# Tuning a minibinder against MbtF

The target is MbtF from Desulfovibrio.

Target sequence: MRKFFAARQGVVLTFLLSVSGLAACGSKEEALPPDAQGMTVEVDFRPVHRCSRISPNIIVTNAPRGTAYFEVRLMEQEPVERLLGGGTWSHDGSGQIPEGGLTKLYSGPCPPAGKERRYVYAVSAMPFGGGQPLSVRTAEIFVEGK

Starting binder: QEEFLSFSDEEWEEWFRLVLRLYRANPSLAKSPKDFYLKQRASYLKSRYPMSDEEVEEFLKENFDEEEFLKELEEEQ

Structure prediction before any mutation:
């Protein structure tokens, strides 16, 4: 039996990794179009997403023009790099990939009890028909096993 | 049963509400809210422990309180 208790532990603040790093345009990696360099990804990971096929809310900001959909890949980094799952989501202009939206092959972080592991959500902004991504950005989280 | 000890009671309540919200947004995902909830619970167990499908089904059958579930479902309007 699990009732929802009024947990008032403050606001779940999405970690903002948005950096106005456009000054790096044209640097080492053969710059993408300027609008492609402004893309950022935030993942609202909460404890209920551990060991769950329910994906967290993902916000993509400044997706490049021509983006038709997103491809998401969740990678476990330790002990060895391993793909846990992911999915696709049609871009409706908002940049939001809603909570639970990656239902097909998504499997969430599930580290062993007492261990903390690093996970990476890689989000690719894809053109119609797929092929080479217009932009790829990542969001890193650390998840402790319970 | 060990999977249930991994989340706090509060986290299980939040998860229950999340699962219901997802089902209500797309009822074609399962035959009923109960079936959807149990599918999600089964996936959780298999992610956390090396259990066969049969072991998971048996565990949920033995430990699922349907009467309590239906009561909680009615309260979540």
């Amino acid at each position: 039996m699990r009732k929802f208790f009024a947990a008032r532990q403050g606001v779940v603040l999405t970690f903002l990794l948005s950096v106005s790093g456009l000054a790096a345009c044209g640097s080492k990696e053969e710059a993408l179009p300027p609008d492609a360099q402004g893309m950022t990804v935030e993942v609202d990971f909460r404890p209920v997403h551990r060991c769950s096929r329910i994906s967290p809310n993902i916000i993509v900001t400044n997706a490049p023009r021509g983006t038709a959909y997103f491809e998401v890949r969740l990678m476990e980094q330790e002990p060895v790099e391993r793909l846990l799952g992911g999915g696709t989501w049609s871009h409706d202009g908002s940049g939001q990939i809603p909570e639970g939206g990656l239902t097909k092959l998504y499997s969430g972080p599930c580290p062993p009890a007492g261990k903390e592991r690093r996970y990476v959500y890689a989000v690719s902004a894809m053109p119609f028909g797929g092929g080479q991504p217009l932009s790829v950005r990542t969001a890193e989280i650390f998840v402790e096993g319970k | 049963q060990e999977e249930f000890l991994s989340f706090s009671d509060e986290e299980w309540e939040e998860w229950f509400r999340l699962v219901l919200r997802l089902y209500r947004a797309n009822p074609s995902l399962a035959k009923s809210p109960k079936d959807f909830y149990l599918k999600q619970r089964a996936s959780y167990l298999k992610s956390r422990y090396p259990m066969s499908d049969e072991e998971v089904e048996e565990f949920l059958k033995e430990n699922f309180d349907e009467e309590e579930f239906l009561k909680e479902l009615e309260e979540e309007q």

All structures and outcomes here are computed predictions, and none has been tested by experiment.

## 1. E14->K + R41->D

The variant E14->K + R41->D ranks worse than the start, which remains the working design. Binder E14, in helix 1, forms a salt bridge with target R46 and rests against target V48, while binder R41, in helix 2, has no stable partner on the target. The variant cannot be placed with confidence. A lysine facing R46 would turn attraction into repulsion, a plausible cause, although the paired changes cannot be judged separately.

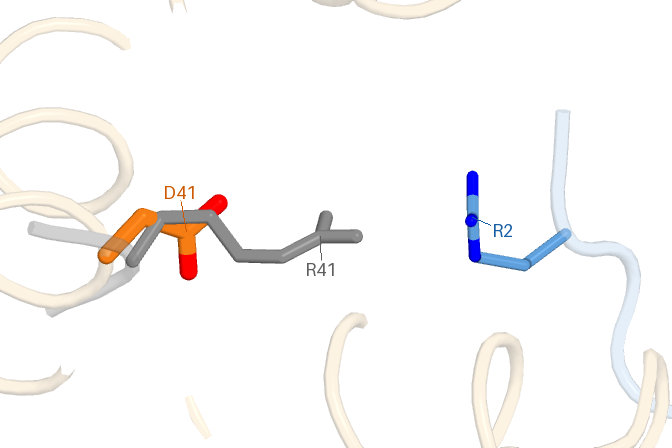
R41->D near target R2, with the variant laid onto the earlier pose; the old side chain is gray, the new one orange and the target's residues blue. Throughout, dashed lines are the polar contacts of just the one model drawn; the description keeps to bonds found in a majority of the models.

## 2. R41->F

With R41->F, the binder ranks better and becomes the working design. Neither the arginine nor the phenylalanine holds a steady contact with the target at this stage, but the pose shifts, and binder S6 comes to lie against target K146. The benefit may be indirect, with an uncharged aromatic side chain letting the binder settle differently.

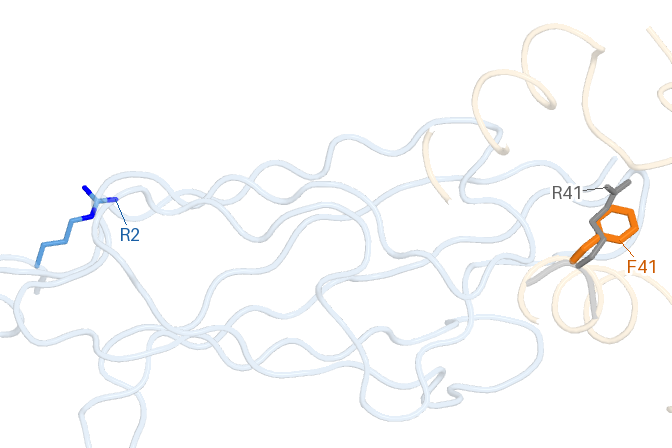
R41->F, shown with target R2.

## 3. S6->G

The change S6->G ranks far better and is carried forward. In this binder loop, serine touches target K146 and makes a backbone hydrogen bond to target R50. Glycine gives up K146 but keeps the bond. Elsewhere, binder F4 gains packing against target R2 and F5, and binder W15 gains a hydrogen bond to target S52. Glycine allows backbone angles that other residues disfavor, which may help the loop and its neighbors fit the target.

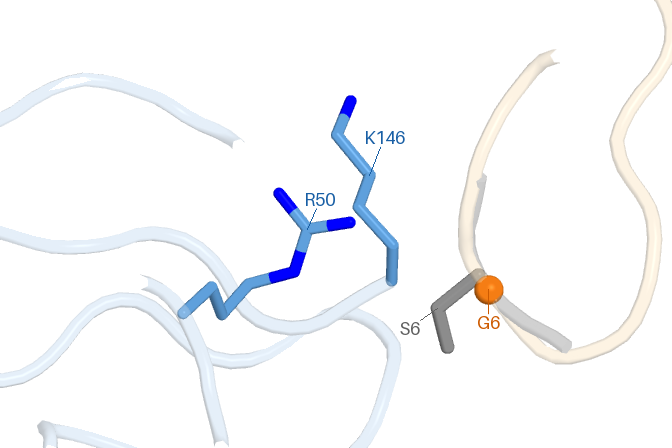
S6->G beside target R50 and K146, with the old binder laid onto the new pose.

## 4. R48->E

R48->E ranks far worse, so the arginine stays. From helix 2, binder R48 lies against target C51 and C110 and hydrogen bonds to the backbone of target K146. With glutamate, no reliable pose emerges. Glutamate is shorter, opposite in charge and unable to donate a hydrogen bond to a backbone oxygen, and any of these could make it a poor match here.

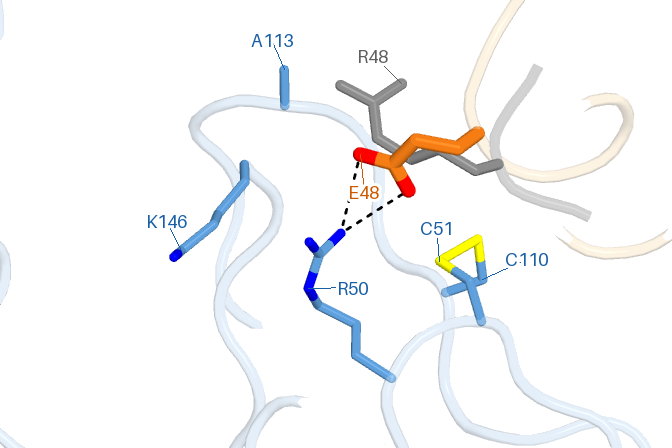
R48->E among target R50, C51, C110, A113 and K146.

## 5. V19->W

The V19->W variant ranks far worse and is dropped. Binder V19, in helix 1, only grazes target I54, and the much larger tryptophan does no more. Meanwhile, binder P50 loses its contact with target F15. These small differences do not explain so large a fall, though the bulky ring might disturb the binder's own packing.

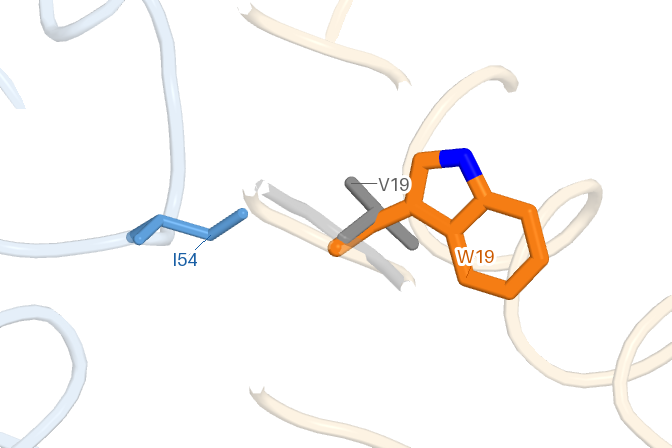
V19->W next to target I54.

## 6. G6->A + W12->R

Together, G6->A + W12->R rank far worse, and neither is kept. Alanine loses the backbone hydrogen bond that binder G6 makes to target R50, and arginine fails to replace the packing of binder W12 on target M1. The pose shifts, taking binder F4 off target R2 and F5, and binder F7 off target R50. A less flexible loop or the loss of a hydrophobic contact from helix 1 could be responsible, alone or in combination.

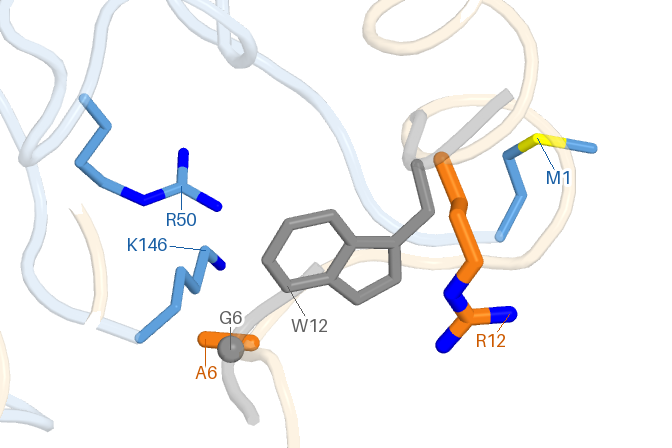
G6->A + W12->R, shown with target M1, R50 and K146.

## 7. R48->F

After R48->F, the binder ranks far worse, and the working design stands. Phenylalanine still meets target C51 but loses the arginine's contact with target C110 and its bond to the K146 backbone. Binder S47 gains a hydrogen bond to the backbone of target C51, while binder W15 loses its bond to target S52. Hydrophobic bulk appears to be no substitute for a long side chain with a polar tip.

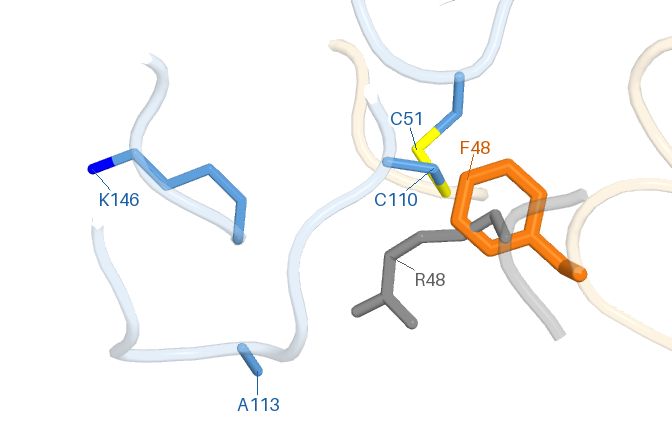
R48->F among target C51, C110, A113 and K146.

## 8. F4->Y

F4->Y ranks about the same and is not adopted. In the binder's opening loop, tyrosine sits against target R2 and F5 just as phenylalanine does, suggesting that the shared ring does the work. Binder W15 loses its bond to target S52, and binder Y49 parts from target L13, with no evident net cost.

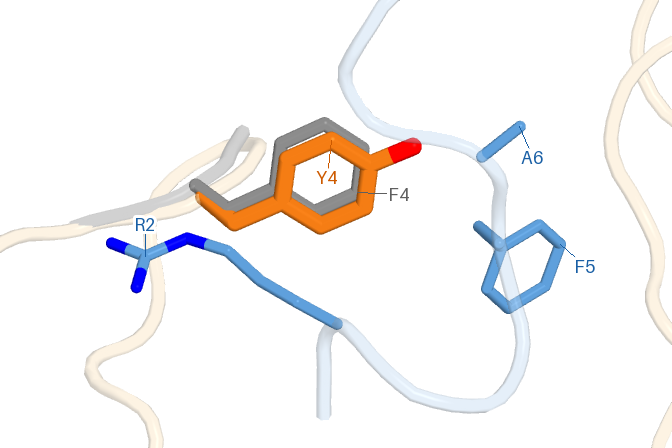
Binder F4->Y beside target R2, F5 and A6.

## 9. W12->R + L18->E

The pair W12->R + L18->E ranks far worse and is set aside. In the working design, binder W12 touches target M1, and binder L18 nestles against target I54 and E99. The variant has no dependable pose. Glutamate at position 18 would put a negative charge beside a hydrophobic isoleucine and another glutamate, which looks unfavorable. However, W12->R also appears in variant 6 and could contribute to both results.

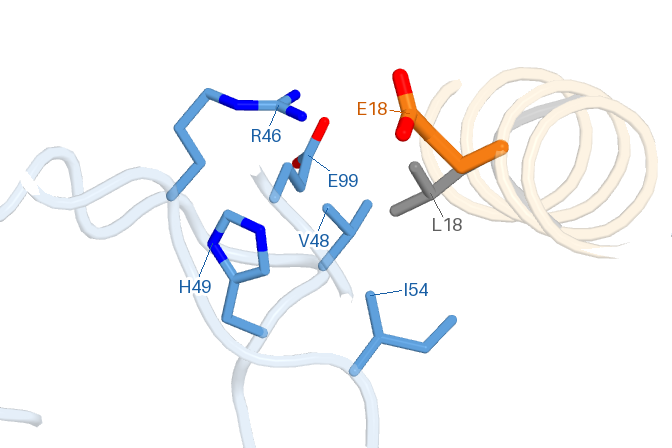
L18->E near target R46, V48, H49, I54 and E99, with the variant laid onto the earlier pose.

## 10. P50->V

With P50->V, the variant ranks about level with the working design, and proline is retained. This binder loop residue leans on target F15, whereas valine finds no lasting contact. The bond from binder W15 to target S52 also disappears. Neither interaction seems to contribute much, a reminder that a contact in a model need not be an important one.

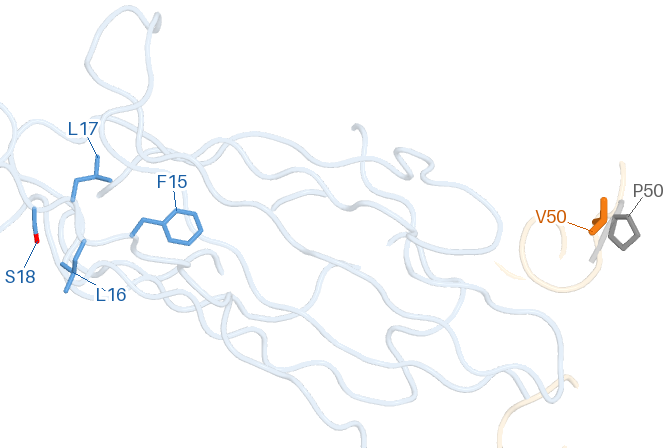
P50->V, shown with target F15, L16, L17 and S18.

## 11. R48->Q

The change R48->Q ranks worse and is not kept. Glutamine preserves the packing on target C51 and the bond to the K146 backbone, and adds a hydrogen bond to target R50, but loses target C110. Elsewhere, binder E3 gains a salt bridge with target K146, binder Y44 bonds to target R50, and binder L60 meets target F5. Binder F7 and Y49 leave target R50 and L13, respectively.

The new contacts do not make up for replacing arginine. Glutamine's ability to donate hydrogen bonds may explain why it costs less than glutamate or phenylalanine, while arginine's reach or positive charge seems to offer something more.

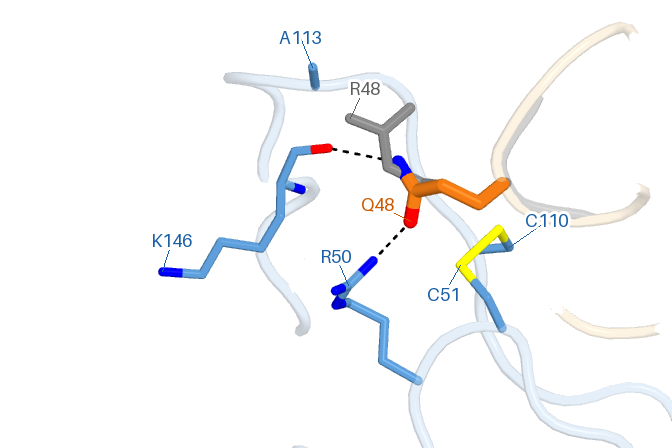
R48->Q among target R50, C51, C110, A113 and K146.

## 12. N63->E

N63->E leaves the ranking essentially unchanged, and the working design keeps asparagine. Either residue at this helix 3 position rests on target F5, and glutamate adds a backbone-to-backbone hydrogen bond with target A6. Binder W15, meanwhile, leaves target V48 and trades its bond to target S52 for simple packing. The gains and losses may cancel, or all may be minor.

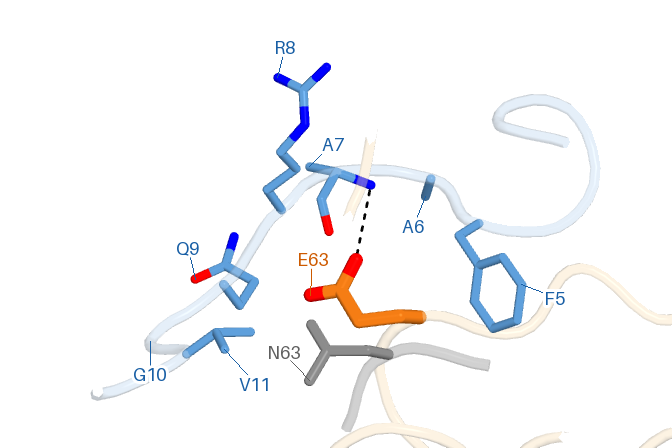
N63->E alongside the target stretch from F5 to V11.

## 13. E14->L

The E14->L variant ranks far worse and is discarded. Leucine could in principle preserve the packing of binder E14 on target V48, but it cannot form the salt bridge with target R46, and the binder's placement becomes uncertain. Because this change comes alone, it shows more clearly than variant 1 that E14 matters, probably through its negative charge.

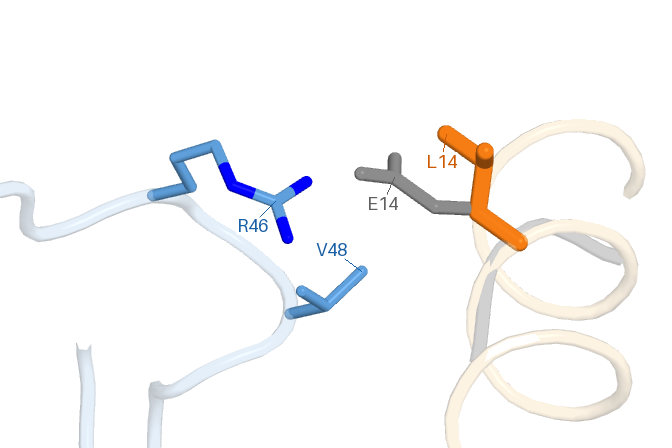
E14->L near target R46 and V48, with the variant laid onto the earlier pose.

## 14. E14->W + L18->K

Combined, E14->W + L18->K rank far worse, leaving the working design as it is. No trustworthy pose is found, so the old contacts are the only guide. Tryptophan removes the acidic partner of target R46, and lysine replaces the leucine lying against target I54 and E99. Any attraction between lysine and E99 is apparently not enough. Given variant 13, losing binder E14 could account for the result, so the effect of L18->K remains unknown.

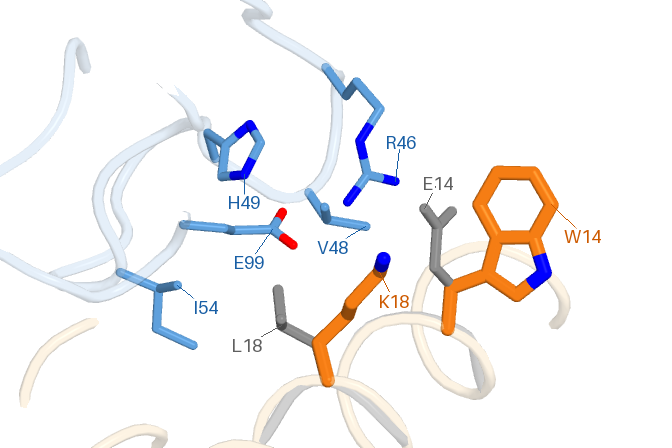
E14->W + L18->K near target R46, V48, H49, I54 and E99, with the variant laid onto the earlier pose.

## 15. P50->G

P50->G ranks much the same and is not carried forward. As with valine, the binder loop lets go of target F15, and binder W15 loses its bond to target S52. Rigid proline, branched valine and flexible glycine all fare alike, which suggests that the interface asks little of this position.

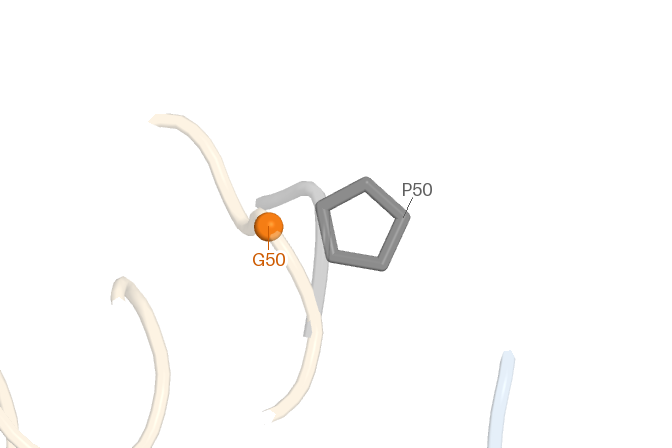
P50->G, with the old binder laid onto the new pose and no target residue near enough to draw.

## 16. W15->F + F36->Y

The variant W15->F + F36->Y ranks better and becomes the working design. In helix 1, binder W15 packs against target V48 and I54 and bonds to target S52, whereas the smaller phenylalanine only brushes these residues. In helix 2, position 36 has no steady target contact before or after, but binder Q40 now reaches target I54. The smaller ring may let helix 2 settle closer, or the tyrosine may help the binder's own fold. Neither change can be credited alone.

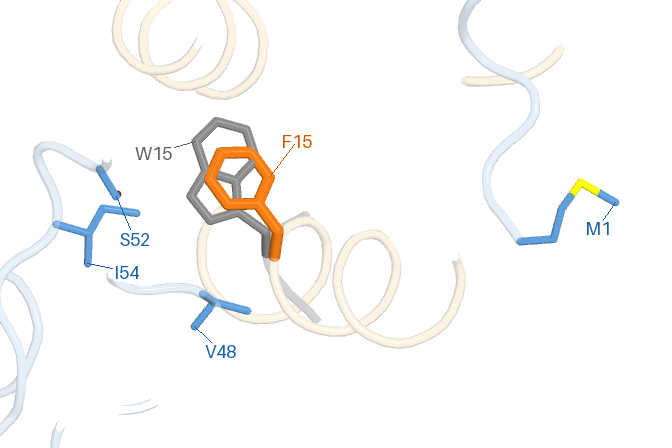
W15->F, shown with target M1, V48, S52 and I54.

## 17. F59->R

With F59->R, the binder ranks worse, so phenylalanine stays. Binder F59, in helix 3, lies against target F5, and arginine keeps no stable hold on the target. The target's aromatic ring probably suits a hydrophobic neighbor better than a charged one that is costly to remove from water.

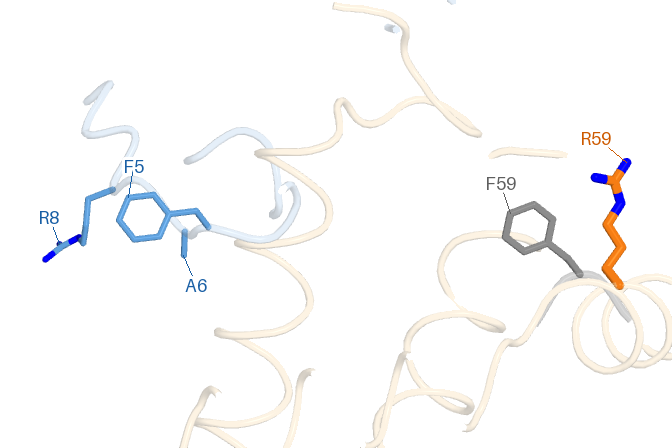
F59->R beside target F5, A6 and R8.

## 18. D9->E

D9->E ranks on a par with the working design and is not adopted. Binder D9, early in helix 1, touches target M1. Glutamate carries the same charge on a longer side chain and loses that contact, which therefore seems dispensable.

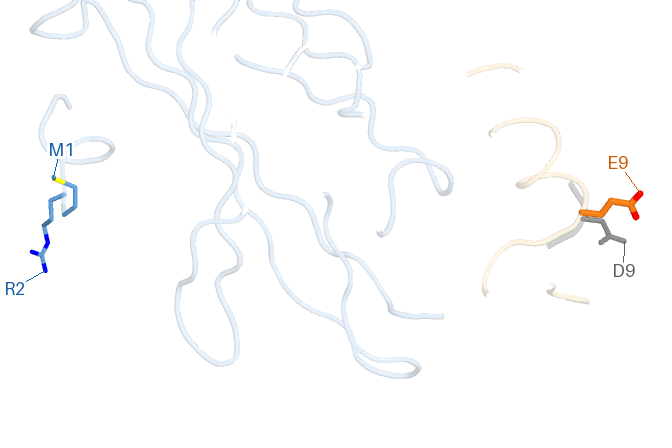
D9->E near target M1 and R2.

## The resulting design

The best design overall is variant 16, which carries S6->G + W15->F + F36->Y + R41->F. It ranks far better than the start, and its interface is predicted with confidence.

Final binder: QEEFLGFSDEEWEEFFRLVLRLYRANPSLAKSPKDYYLKQFASYLKSRYPMSDEEVEEFLKENFDEEEFLKELEEEQ

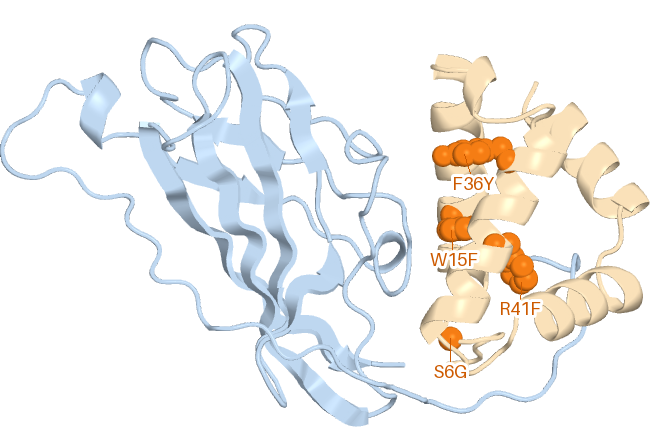
The whole final complex, with the target pale blue, the binder pale orange and the side chains that differ from the start as orange spheres.

## What this target wants from a binder

Along helix 1, the predictions favor complementary charges around a hydrophobic patch. Binder E14 pairs with target R46 and binder R21 with target E99, while binder L18 and L22 cover target I54. The case for an acid at position 14 is the strongest, since L18 is only changed in pairs and R21 and L22 are never varied.

In helix 2, they favor arginine at position 48, which spans target C51 and C110 and bonds to the target K146 backbone. In the opening loop, glycine is preferred at position 6, where its backbone bonds to target R50 and the neighboring binder F7 lies on target P47, V48 and R50. Binder F15 and Y36 are favored as a pair.

Target F4 and F5 attract mostly aromatic and hydrophobic partners in the final model. Binder F16, Y37, F64 and F69 gather around target F4, and binder F4, F41, F59, L60 and F64 around target F5. At binder positions 41 and 59, phenylalanine ranks better than arginine.

The predictions argue against removing the charge of binder E14, replacing R48 or putting tryptophan at position 19. Less certainly, they also disfavor charged residues at binder positions 12 and 18. The changes tried at binder positions 4, 9, 50 and 63 are tolerated but bring no predicted gain.